# A minibinder against DmsD, substitution by substitution

The starting design is an 88-residue, mostly helical minibinder that lays its fourth helix across a helical face of DmsD, a bacterial Tat proofreading chaperone. A short strand near its C-terminus pairs with a strand of the target.

Target sequence: MSRTAHYAAAFNVLGICYLFPPDDDSNRAAMRLFTLPGFAQQWPCEVDDTLCLQLSRTAAAGTETLKSAWQSLFAGPGALPAPPWGSVYLDAEGLLQGDSTLALSAFLKQERLKLNTPYPEPADHIGLILFQAAVLASEMRGAAVDTTASSQHLMNWLPRYAQRLDTHGNSPFYSALTRLALTTVQSFIKA

Starting binder sequence: SKVEELKQKMKDFYGMTDKEAEEFIEEIKDDLKNKEILDAILEAADYIPENFPDLTDEERKNRLLKEIMKIIVLIQAKNMKIAEREGQ

Computed backbone of the complex, before any changes:
């Protein structure tokens, strides 16, 4: 598998983990992968051993624990402790559908990218941007890989999201998952 | 059946007991209903022992299980088309 195909697969794994609850059939293989010995050996970038252990241990904690965390972080009810949308971190008032949301919408239209999600999430939801990044990583445009979604629409807020999640999220799994996402996106942009 | 073929390969080439192979196939049985997934898994099951003959049974098994989960994710993500290019 080529290096760009490894990043596309990684972005799909990460996107699934954010978008779908951990007991959803669509998430079963991704969650199972984290519990397999040496999963990071086939990850497209180097992953710190402490992070690998935290991921595998917390993924093995059981579906009920992970589902409760997912509901708290992504579904509600009520205000989310670390809202998973880019505009919250990028726009002047931290509101949904600000200028950054309009920029992403224009990017999607220009690139003719369509989102087909079972959930009514805004396009700047972390999981949906990761699926956008996966499409771009899987395509060869000449010799260069398009990093626009990851660099211009994710990396500019992902560190702040990761910090907010560490401080307020109270979920070792999603904190570790988001550190993995941050490492993977940083590595992809440098490549 | 192709599922029984997979079970036999797991026992013959990966050192799995009948119980181990049956439990793992039961774990992924819904994924195996997808012909594209099952065919890709069968190809991986042939590929690994031919191309990595020096692995121990345990190493070969671990490589197969990781490859199976990656195949499932890859094909599911492709078929879900959460993000895709509209017509060319």
């Amino acid at each position: 598998m080529s290096r760009t195909a490894h990043y596309a697969a990684a972005f799909n794994v990460l996107g699934i983990c954010y978008l779908f609850p951990p007991d959803d059939d669509s998430n079963r293989a991704a969650m199972r992968l984290f519990t397999l010995p040496g999963f990071a050996q086939q990850w497209p970038c180097e992953v710190d051993d402490t992070l690998c252990l935290q991921l595998s241990r917390t993924a093995a904690a059981g579906t009920e624990t992970l589902k409760s965390a997912w509901q708290s972080l992504f579904a509600g009810p009520g205000a989310l402790p670390a809202p998973p949308w880019g505009s919250v971190y990028l726009d002047a008032e931290g509101l949904l559908q600000g200028d950054s949301t309009l920029a992403l919408s224009a990017f999607l239209k220009q690139e003719r990218l369509k989102l087909n999600t079972p959930y009514p999430e805004p396009a700047d939801h972390i999981g949906l941007i990761l699926f956008q990044a996966a499409v771009l990583a899987s395509e060869m445009r000449g010799a260069a890989v398009d990093t626009t979604a990851s660099s211009q629409h994710l990396m500019n807020w992902l560190p702040r999201y990761a910090q907010r999640l560490d401080t307020h999220g109270n979920s070792p799994f999603y904190s570790a998952l988001t550190r993995l996402a941050l490492t993977t996106v940083q590595s992809f942009i440098k490549a | 059946s192709k599922v029984e073929e997979l079970k036999q390969k797991m026992k013959d080439f990966y050192g799995m007991t009948d119980k181990e192979a049956e439990e793992f196939i039961e774990e992924i049985k819904d994924d195996l209903k997808n012909k594209e997934i099952l065919d890709a898994i069968l190809e991986a099951a042939d590929y690994i022992p031919e191309n990595f003959p020096d692995l121990t049974d345990e190493e070969r098994k671990n490589r197969l299980l990781k490859e199976i989960m990656k195949i499932i994710v890859l094909i599911q993500a492709k078929n879900m088309k959460i993000a895709e290019r509209e017509g060319q």

On helix 4, binder M69, I72 and V73 cover a patch around target A29, A30 and L33. Binder residues 82 to 86 form backbone hydrogen bonds with target R112, K114 and N116. From helix 2, binder E27 and D31 make salt bridges to target R32 and R28.

All structures here are predicted, and every verdict on binding is calculated from those models rather than measured. Each mutant is built on and compared with the best design so far, called the reference. Substitutions always refer to the binder.

## The C-terminal strand

V73→S with A83→V is neither favored nor disfavored by the calculation. Valine at 83 keeps alanine's contacts with target F131 and Q132 and also reaches L113, L115 and V135. Serine at 73 trades nonpolar contact with target V13, A29 and A30 for a hydrogen bond to the A30 backbone. A gain may be offsetting a loss, or neither may matter much. The start remains the reference.

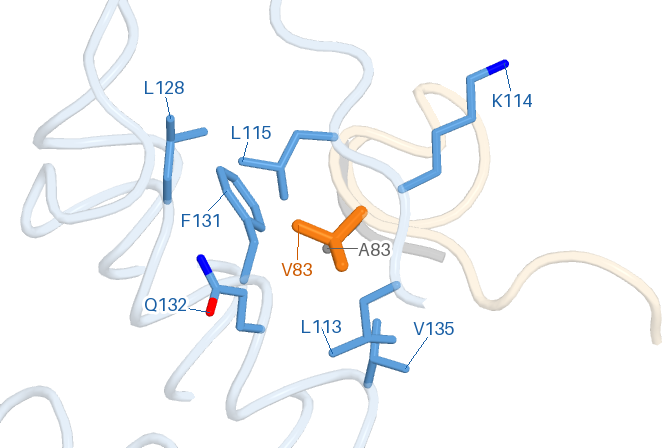
A83→V near target L115, F131 and V135, with the old side chain gray, the new one orange and target residues blue. The close-ups each come from a single predicted structure, whose polar contacts are dashed; the text goes by what most predictions agree on, which may be fewer bonds.

The calculation strongly disfavors A83→K with R85→G. The mutant cannot be placed reliably on the target, so only the old contacts offer clues. Lysine would bring a charge into the largely nonpolar site beside target F131, while glycine removes salt bridges to target E111 and E139 and may loosen the strand. Either could be responsible.

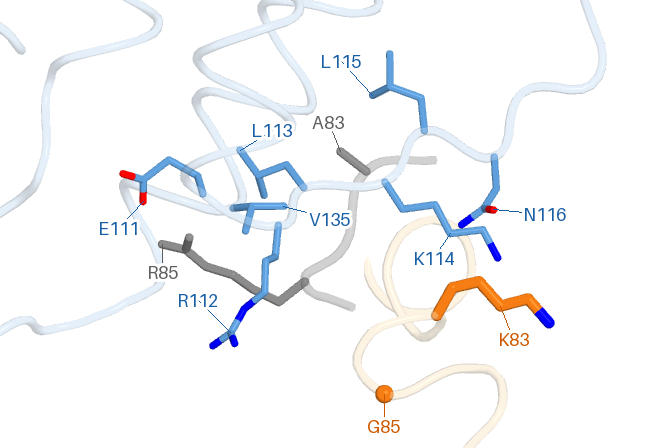
A83→K and R85→G laid onto the reference pose, beside target E111 to N116 and V135.

A83→F with G87→M is strongly favored and becomes the reference. The phenylalanine ring extends beyond target F131 and Q132 to L108, L115 and L128, a leucine cluster that suits an aromatic side chain. Binder G87 only grazes target R112, and its replacement has no lasting contact. Filling the pocket is the tempting explanation, but this pair cannot separate the two substitutions.

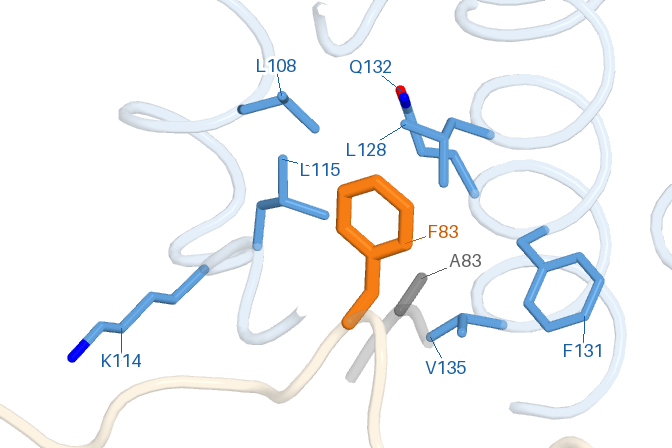
A83→F among target L108, L115, L128, F131 and Q132.

Combining R63→K, L74→N and F83→A leaves the ranking about level, and the reference stays. Position 63 keeps its backbone hydrogen bond to target Q42. Asparagine at 74 gives up target A8, stays against A9 and hydrogen-bonds to N12. Alanine at 83 loses the leucine cluster with no net penalty, so either the other substitutions compensate or the ring matters less than its contacts suggest.

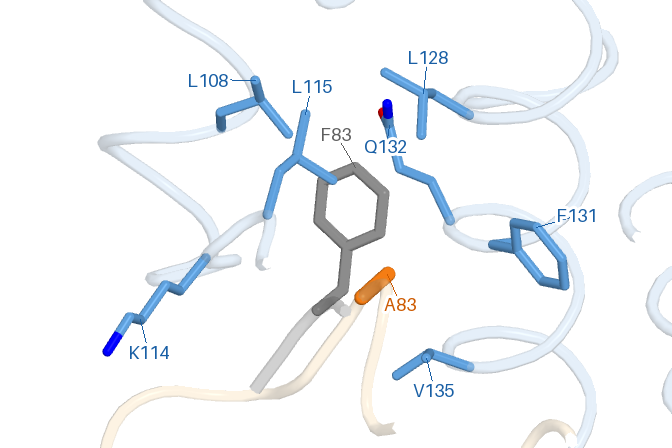
F83→A with target L108, L115, L128 and F131.

## Helix 4 together with the strand

The calculation favors K70→L with E84→S, and both are carried forward. Lysine at 70 hydrogen-bonds to target H6 and the Q42 backbone while lying against L33. Leucine instead nestles among target A9, L33 and Q42, and binder E67 and I71 now engage the target's N-terminal end. Serine at 84 preserves the bonds to target K114 and N116. A better nonpolar fit at 70 is therefore the likelier cause, though it is not tested alone.

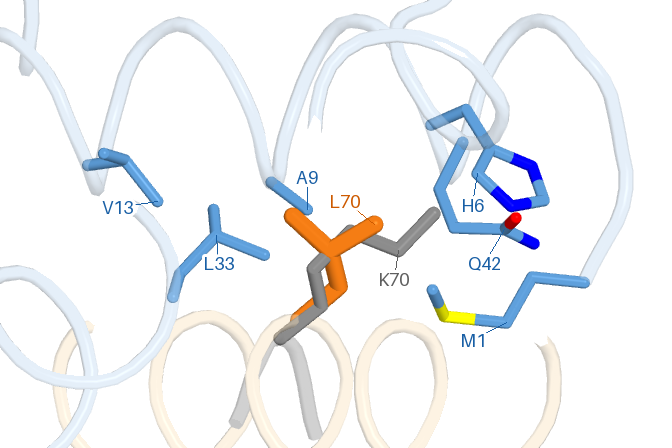
K70→L near target H6, A9, L33 and Q42.

D31→I with E67→S is disfavored. Isoleucine cannot replace the salt bridge to target R28. Serine appears too short for glutamate's hydrogen bonds to target H6, Q42 and the M1 backbone, and binder L70 also loses touch with target A9 and Q42. Two polar attachments go at once, so the cost could come from either.

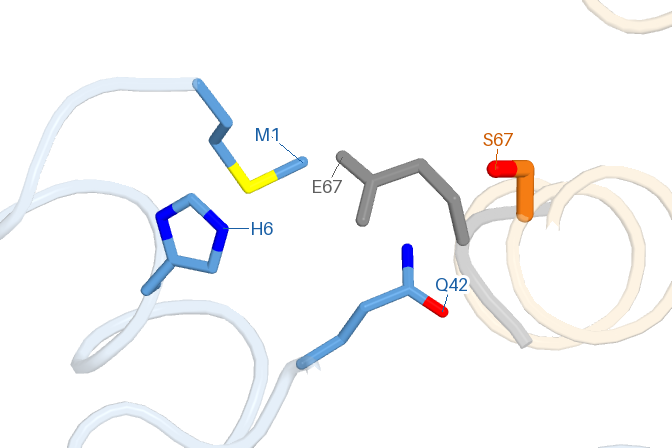
E67→S beside target M1, H6 and Q42.

With M69→R and R85→D, the mutant is heavily disfavored. No trustworthy complex emerges. In the reference, binder M69 rests on target A29, R32 and L33, and binder R85 pairs with target E111 and E139. Both substitutions would bring like charges together, arginine beside R32 and aspartate beside the glutamates, which makes repulsion at one or both sites plausible.

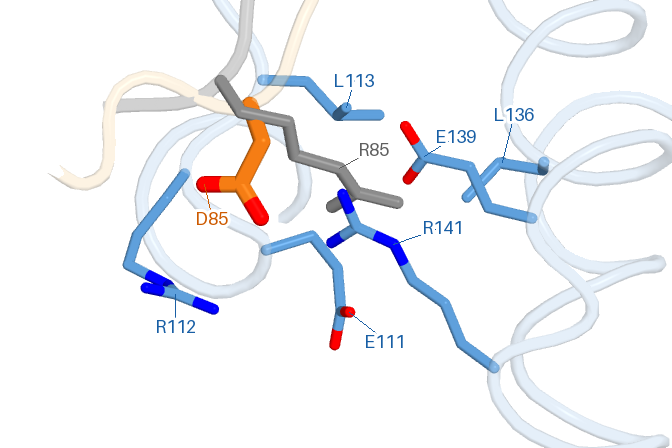
R85→D with target E111, R112, E139 and R141.

K66→A, K81→G and F83→A together are favored by the calculation, making this the new reference. Alanine at 66 retains target G38 and Q42 but sheds lysine's hydrogen bonds and its contacts with L33, L36 and F39. Position 81 loses a backbone hydrogen bond to target N116, and position 83 again withdraws from the leucine cluster.

These losses do not readily explain a gain. Binder N62 now meets target P37, and binder R63 meets target Q41 and Q42, so a smaller residue at 66 may let this end of the helix settle better.

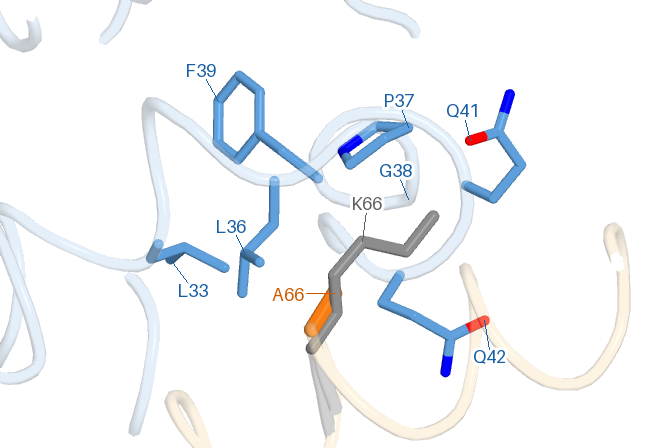
K66→A beside target L36, P37, G38, F39, Q41 and Q42.

## Along helix 4 and the rim of the interface

The calculation is indifferent to D12→E, R63→K and Q76→G, so none is kept. Binder position 12 has no persistent target contact in either form. Lysine at 63 preserves the hydrogen bond to target Q42 while letting go of Q41. Glycine at 76 drops the hydrogen bond to the target S26 backbone, which suggests that bond is dispensable.

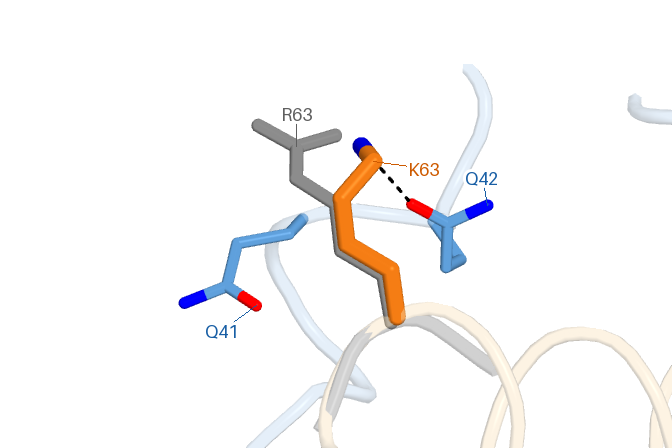
R63→K next to target Q41 and Q42.

N62→F, E67→F and Q76→H are disfavored as a set. Position 62 still touches target P37, and histidine at 76 loses target S26. Phenylalanine at 67 leans on target M1 and Q42 but cannot make glutamate's side-chain hydrogen bonds. Since the previous mutant tolerates losing S26, suspicion falls on 67, although binder I82 also slips away from target L19 and F20.

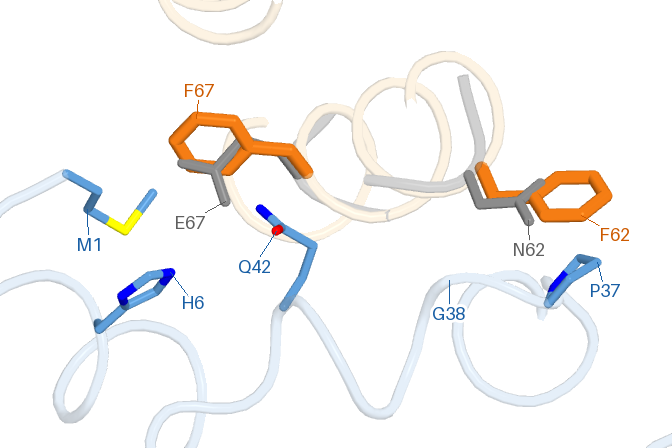
E67→F and N62→F with target M1, H6, P37 and Q42.

E27→K, N62→K and E86→I make no appreciable difference, and the reference holds. Reversing the charge at 27 breaks the salt bridge to target R32, while lysine at 62 stays on target P37. Isoleucine at 86 keeps the backbone pairing with target R112 and spreads its contact from K114 to R112 and L113. The salt bridge may be worth little, as is common where water competes for the charges.

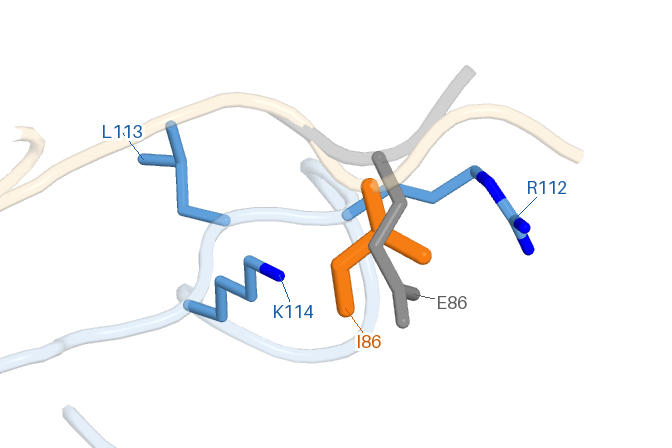
E86→I against target R112, L113 and K114.

The calculation disfavors the combination of E67→D, M69→E and V73→R. Aspartate at 67 still bonds to target H6 and Q42 but no longer to M1. Glutamate at 69 leaves target A29 and L33 and pairs with R32, while both helix 2 salt bridges disappear. Arginine at 73 keeps target V13 and A30 but loses N12 and A29. Thinner nonpolar packing at the center may contribute, as may the shorter reach at 67.

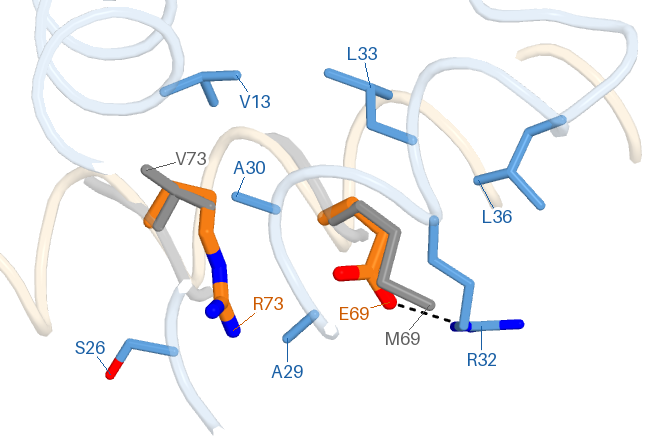
V73→R and M69→E near target V13, A29, A30, R32 and L33.

M69→R with R85→V comes out about even and is not adopted. Arginine at 69 covers target A29, R32 and L33 as methionine does, presumably with its aliphatic stem, despite the nearby positive charge. Valine at 85 touches target E139 but forms no salt bridges. This points to aspartate as the likelier problem in the earlier M69→R, R85→D mutant, with the caveat that the reference has since changed.

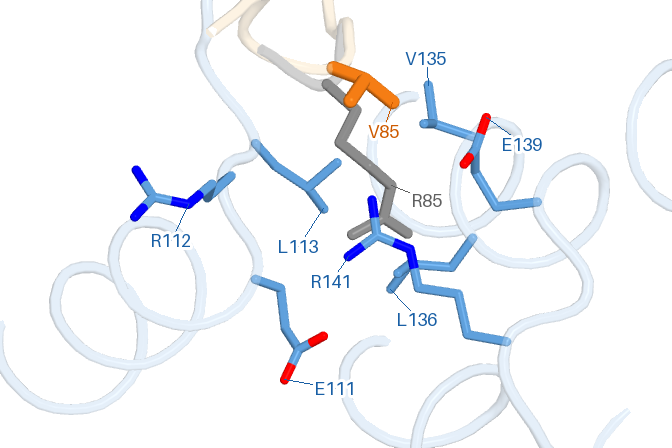
R85→V beside target E111, V135 and E139.

Nor does the ranking move much for N62→L, Q76→T and G81→L. Leucine at 62 meets target P37 just as asparagine does, threonine at 76 loses target S26, and leucine at 81 only brushes target N116, like glycine before it. The added nonpolar bulk finds no new partner, and the reference is unchanged.

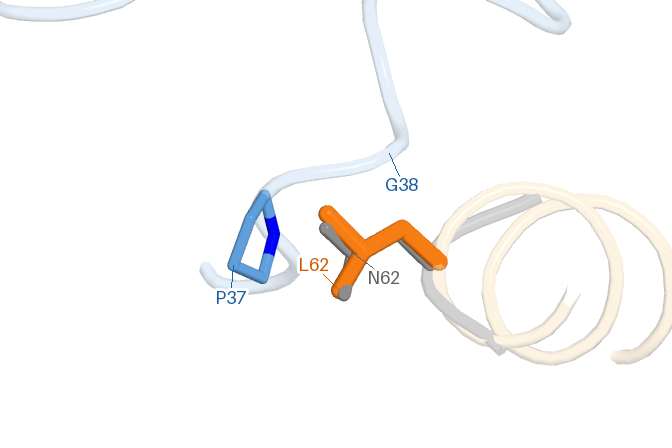
N62→L next to target P37 and G38.

## Side chains around the strand, and their helical companions

R63→K, S84→E and E86→I are together neither favored nor disfavored. Lysine again holds target Q42, glutamate at 84 regains a hydrogen bond to target N116, and isoleucine at 86 adds packing against target R112. The backbone pairing with target K114 and R112 survives, which may be why these side chains can vary. None is carried forward.

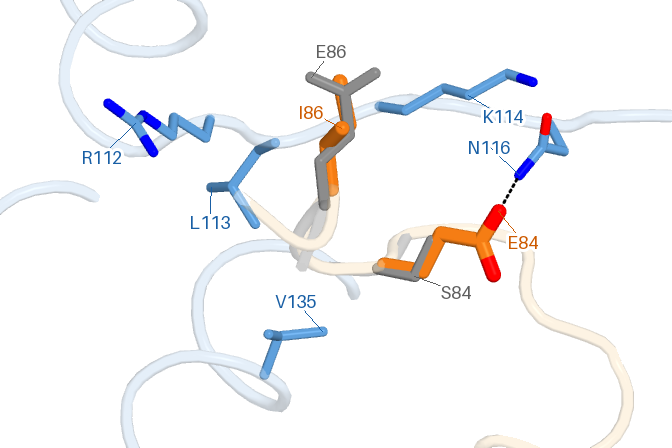
S84→E and E86→I along target R112, L113, K114 and N116.

For I82→L with R85→Q, the calculation shows no clear preference, so the reference stands. Leucine at 82 exchanges target L19 for I16 while keeping F20, F131 and the backbone bond to N116, a conservative swap in a hydrophobic site. Glutamine at 85 retains the hydrogen bond to the target E111 backbone without the salt bridges, another sign that a positive charge is optional there.

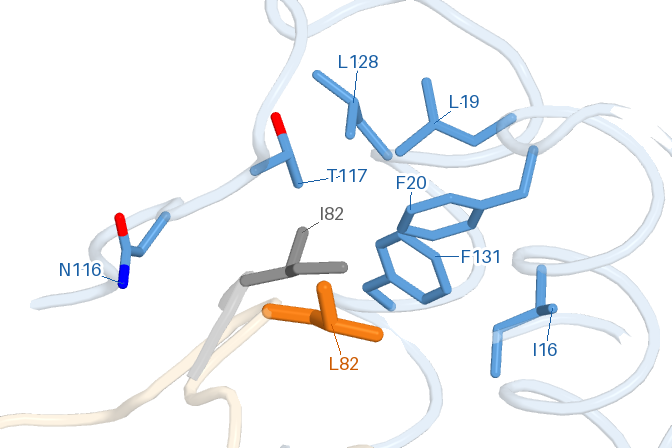
I82→L among target I16, L19, F20 and F131.

D31→E, R63→A and E86→Y rank alongside the reference without replacing it. The longer acid at 31 still pairs with target R28. Alanine at 63 touches target Q42 but loses the hydrogen bond. Tyrosine at 86 lies against target R112 and K114 with the backbone pairing intact, consistent with a permissive position.

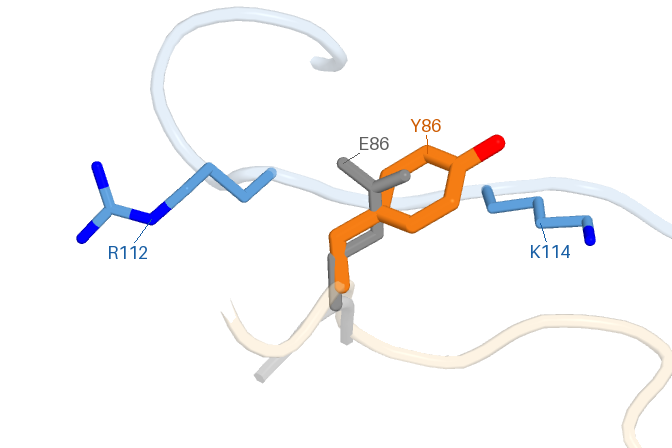
E86→Y with target R112 and K114.

V73→R with E86→Y is a tie in the calculation and is not retained. Arginine at 73 keeps target V13 and A29, trades N12 and A30 for I16, and hydrogen-bonds to the S26 backbone. Tyrosine again lies along the target strand. Arginine can evidently be accommodated at 73, so the earlier penalty with E67→D and M69→E more likely reflects those substitutions or the combination.

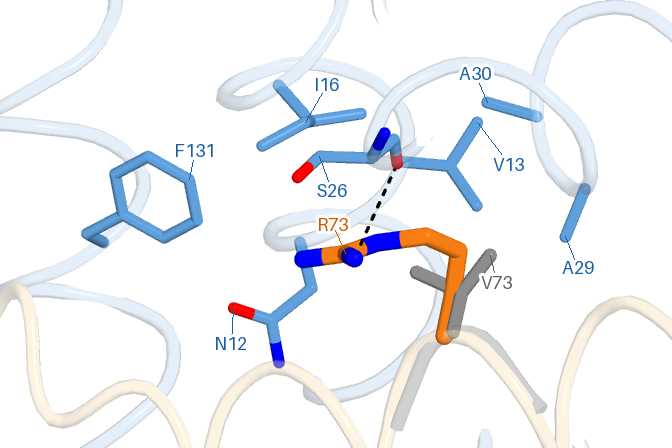
V73→R near target V13, I16, S26 and A29.

## The whole interface

The best design overall is the reference established by K66→A, K81→G and F83→A. The calculation strongly favors it over the start, and its interface is predicted with confidence. Its net substitutions are K66→A, K70→L, K81→G, E84→S and G87→M, with position 83 back at alanine.

Best binder sequence: SKVEELKQKMKDFYGMTDKEAEEFIEEIKDDLKNKEILDAILEAADYIPENFPDLTDEERKNRLLAEIMLIIVLIQAKNMGIASREMQ

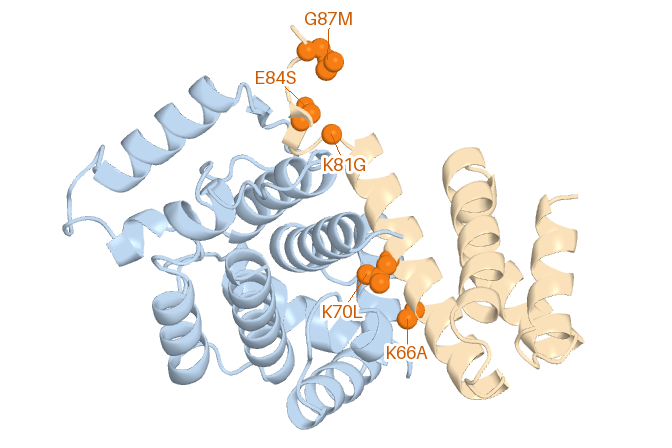
The whole complex, with the target pale blue, the binder pale orange and side chains that differ from the start as orange spheres.

The predictions favor a largely nonpolar face on helix 4, with binder M69, L70, I72, V73 and L74 covering target A9, V13, A29, A30 and L33. Leucine at 70 and alanine at 66 each replace lysine in favored mutants, though neither is isolated. Glutamate at 67 looks worth keeping for its bonds to target M1, H6 and Q42, since every mutant replacing it is disfavored, always alongside other substitutions. Binder positions 62, 63 and 76 accept varied side chains.

At the strand, the models favor intact backbone pairing with target R112, K114 and N116, a hydrophobic residue at binder 82, and a nonpolar one at 83 facing target F131, where alanine suffices. Binder 84 and 86 are permissive, and 85 accepts arginine, glutamine or valine. Methionine at 87 arrives with the large predicted gain, but no contact explains a role for it. Judging from the disfavored combinations, the things to avoid are lysine at 83, aspartate or glycine at 85, glutamate at 69, and losing the glutamate at 67.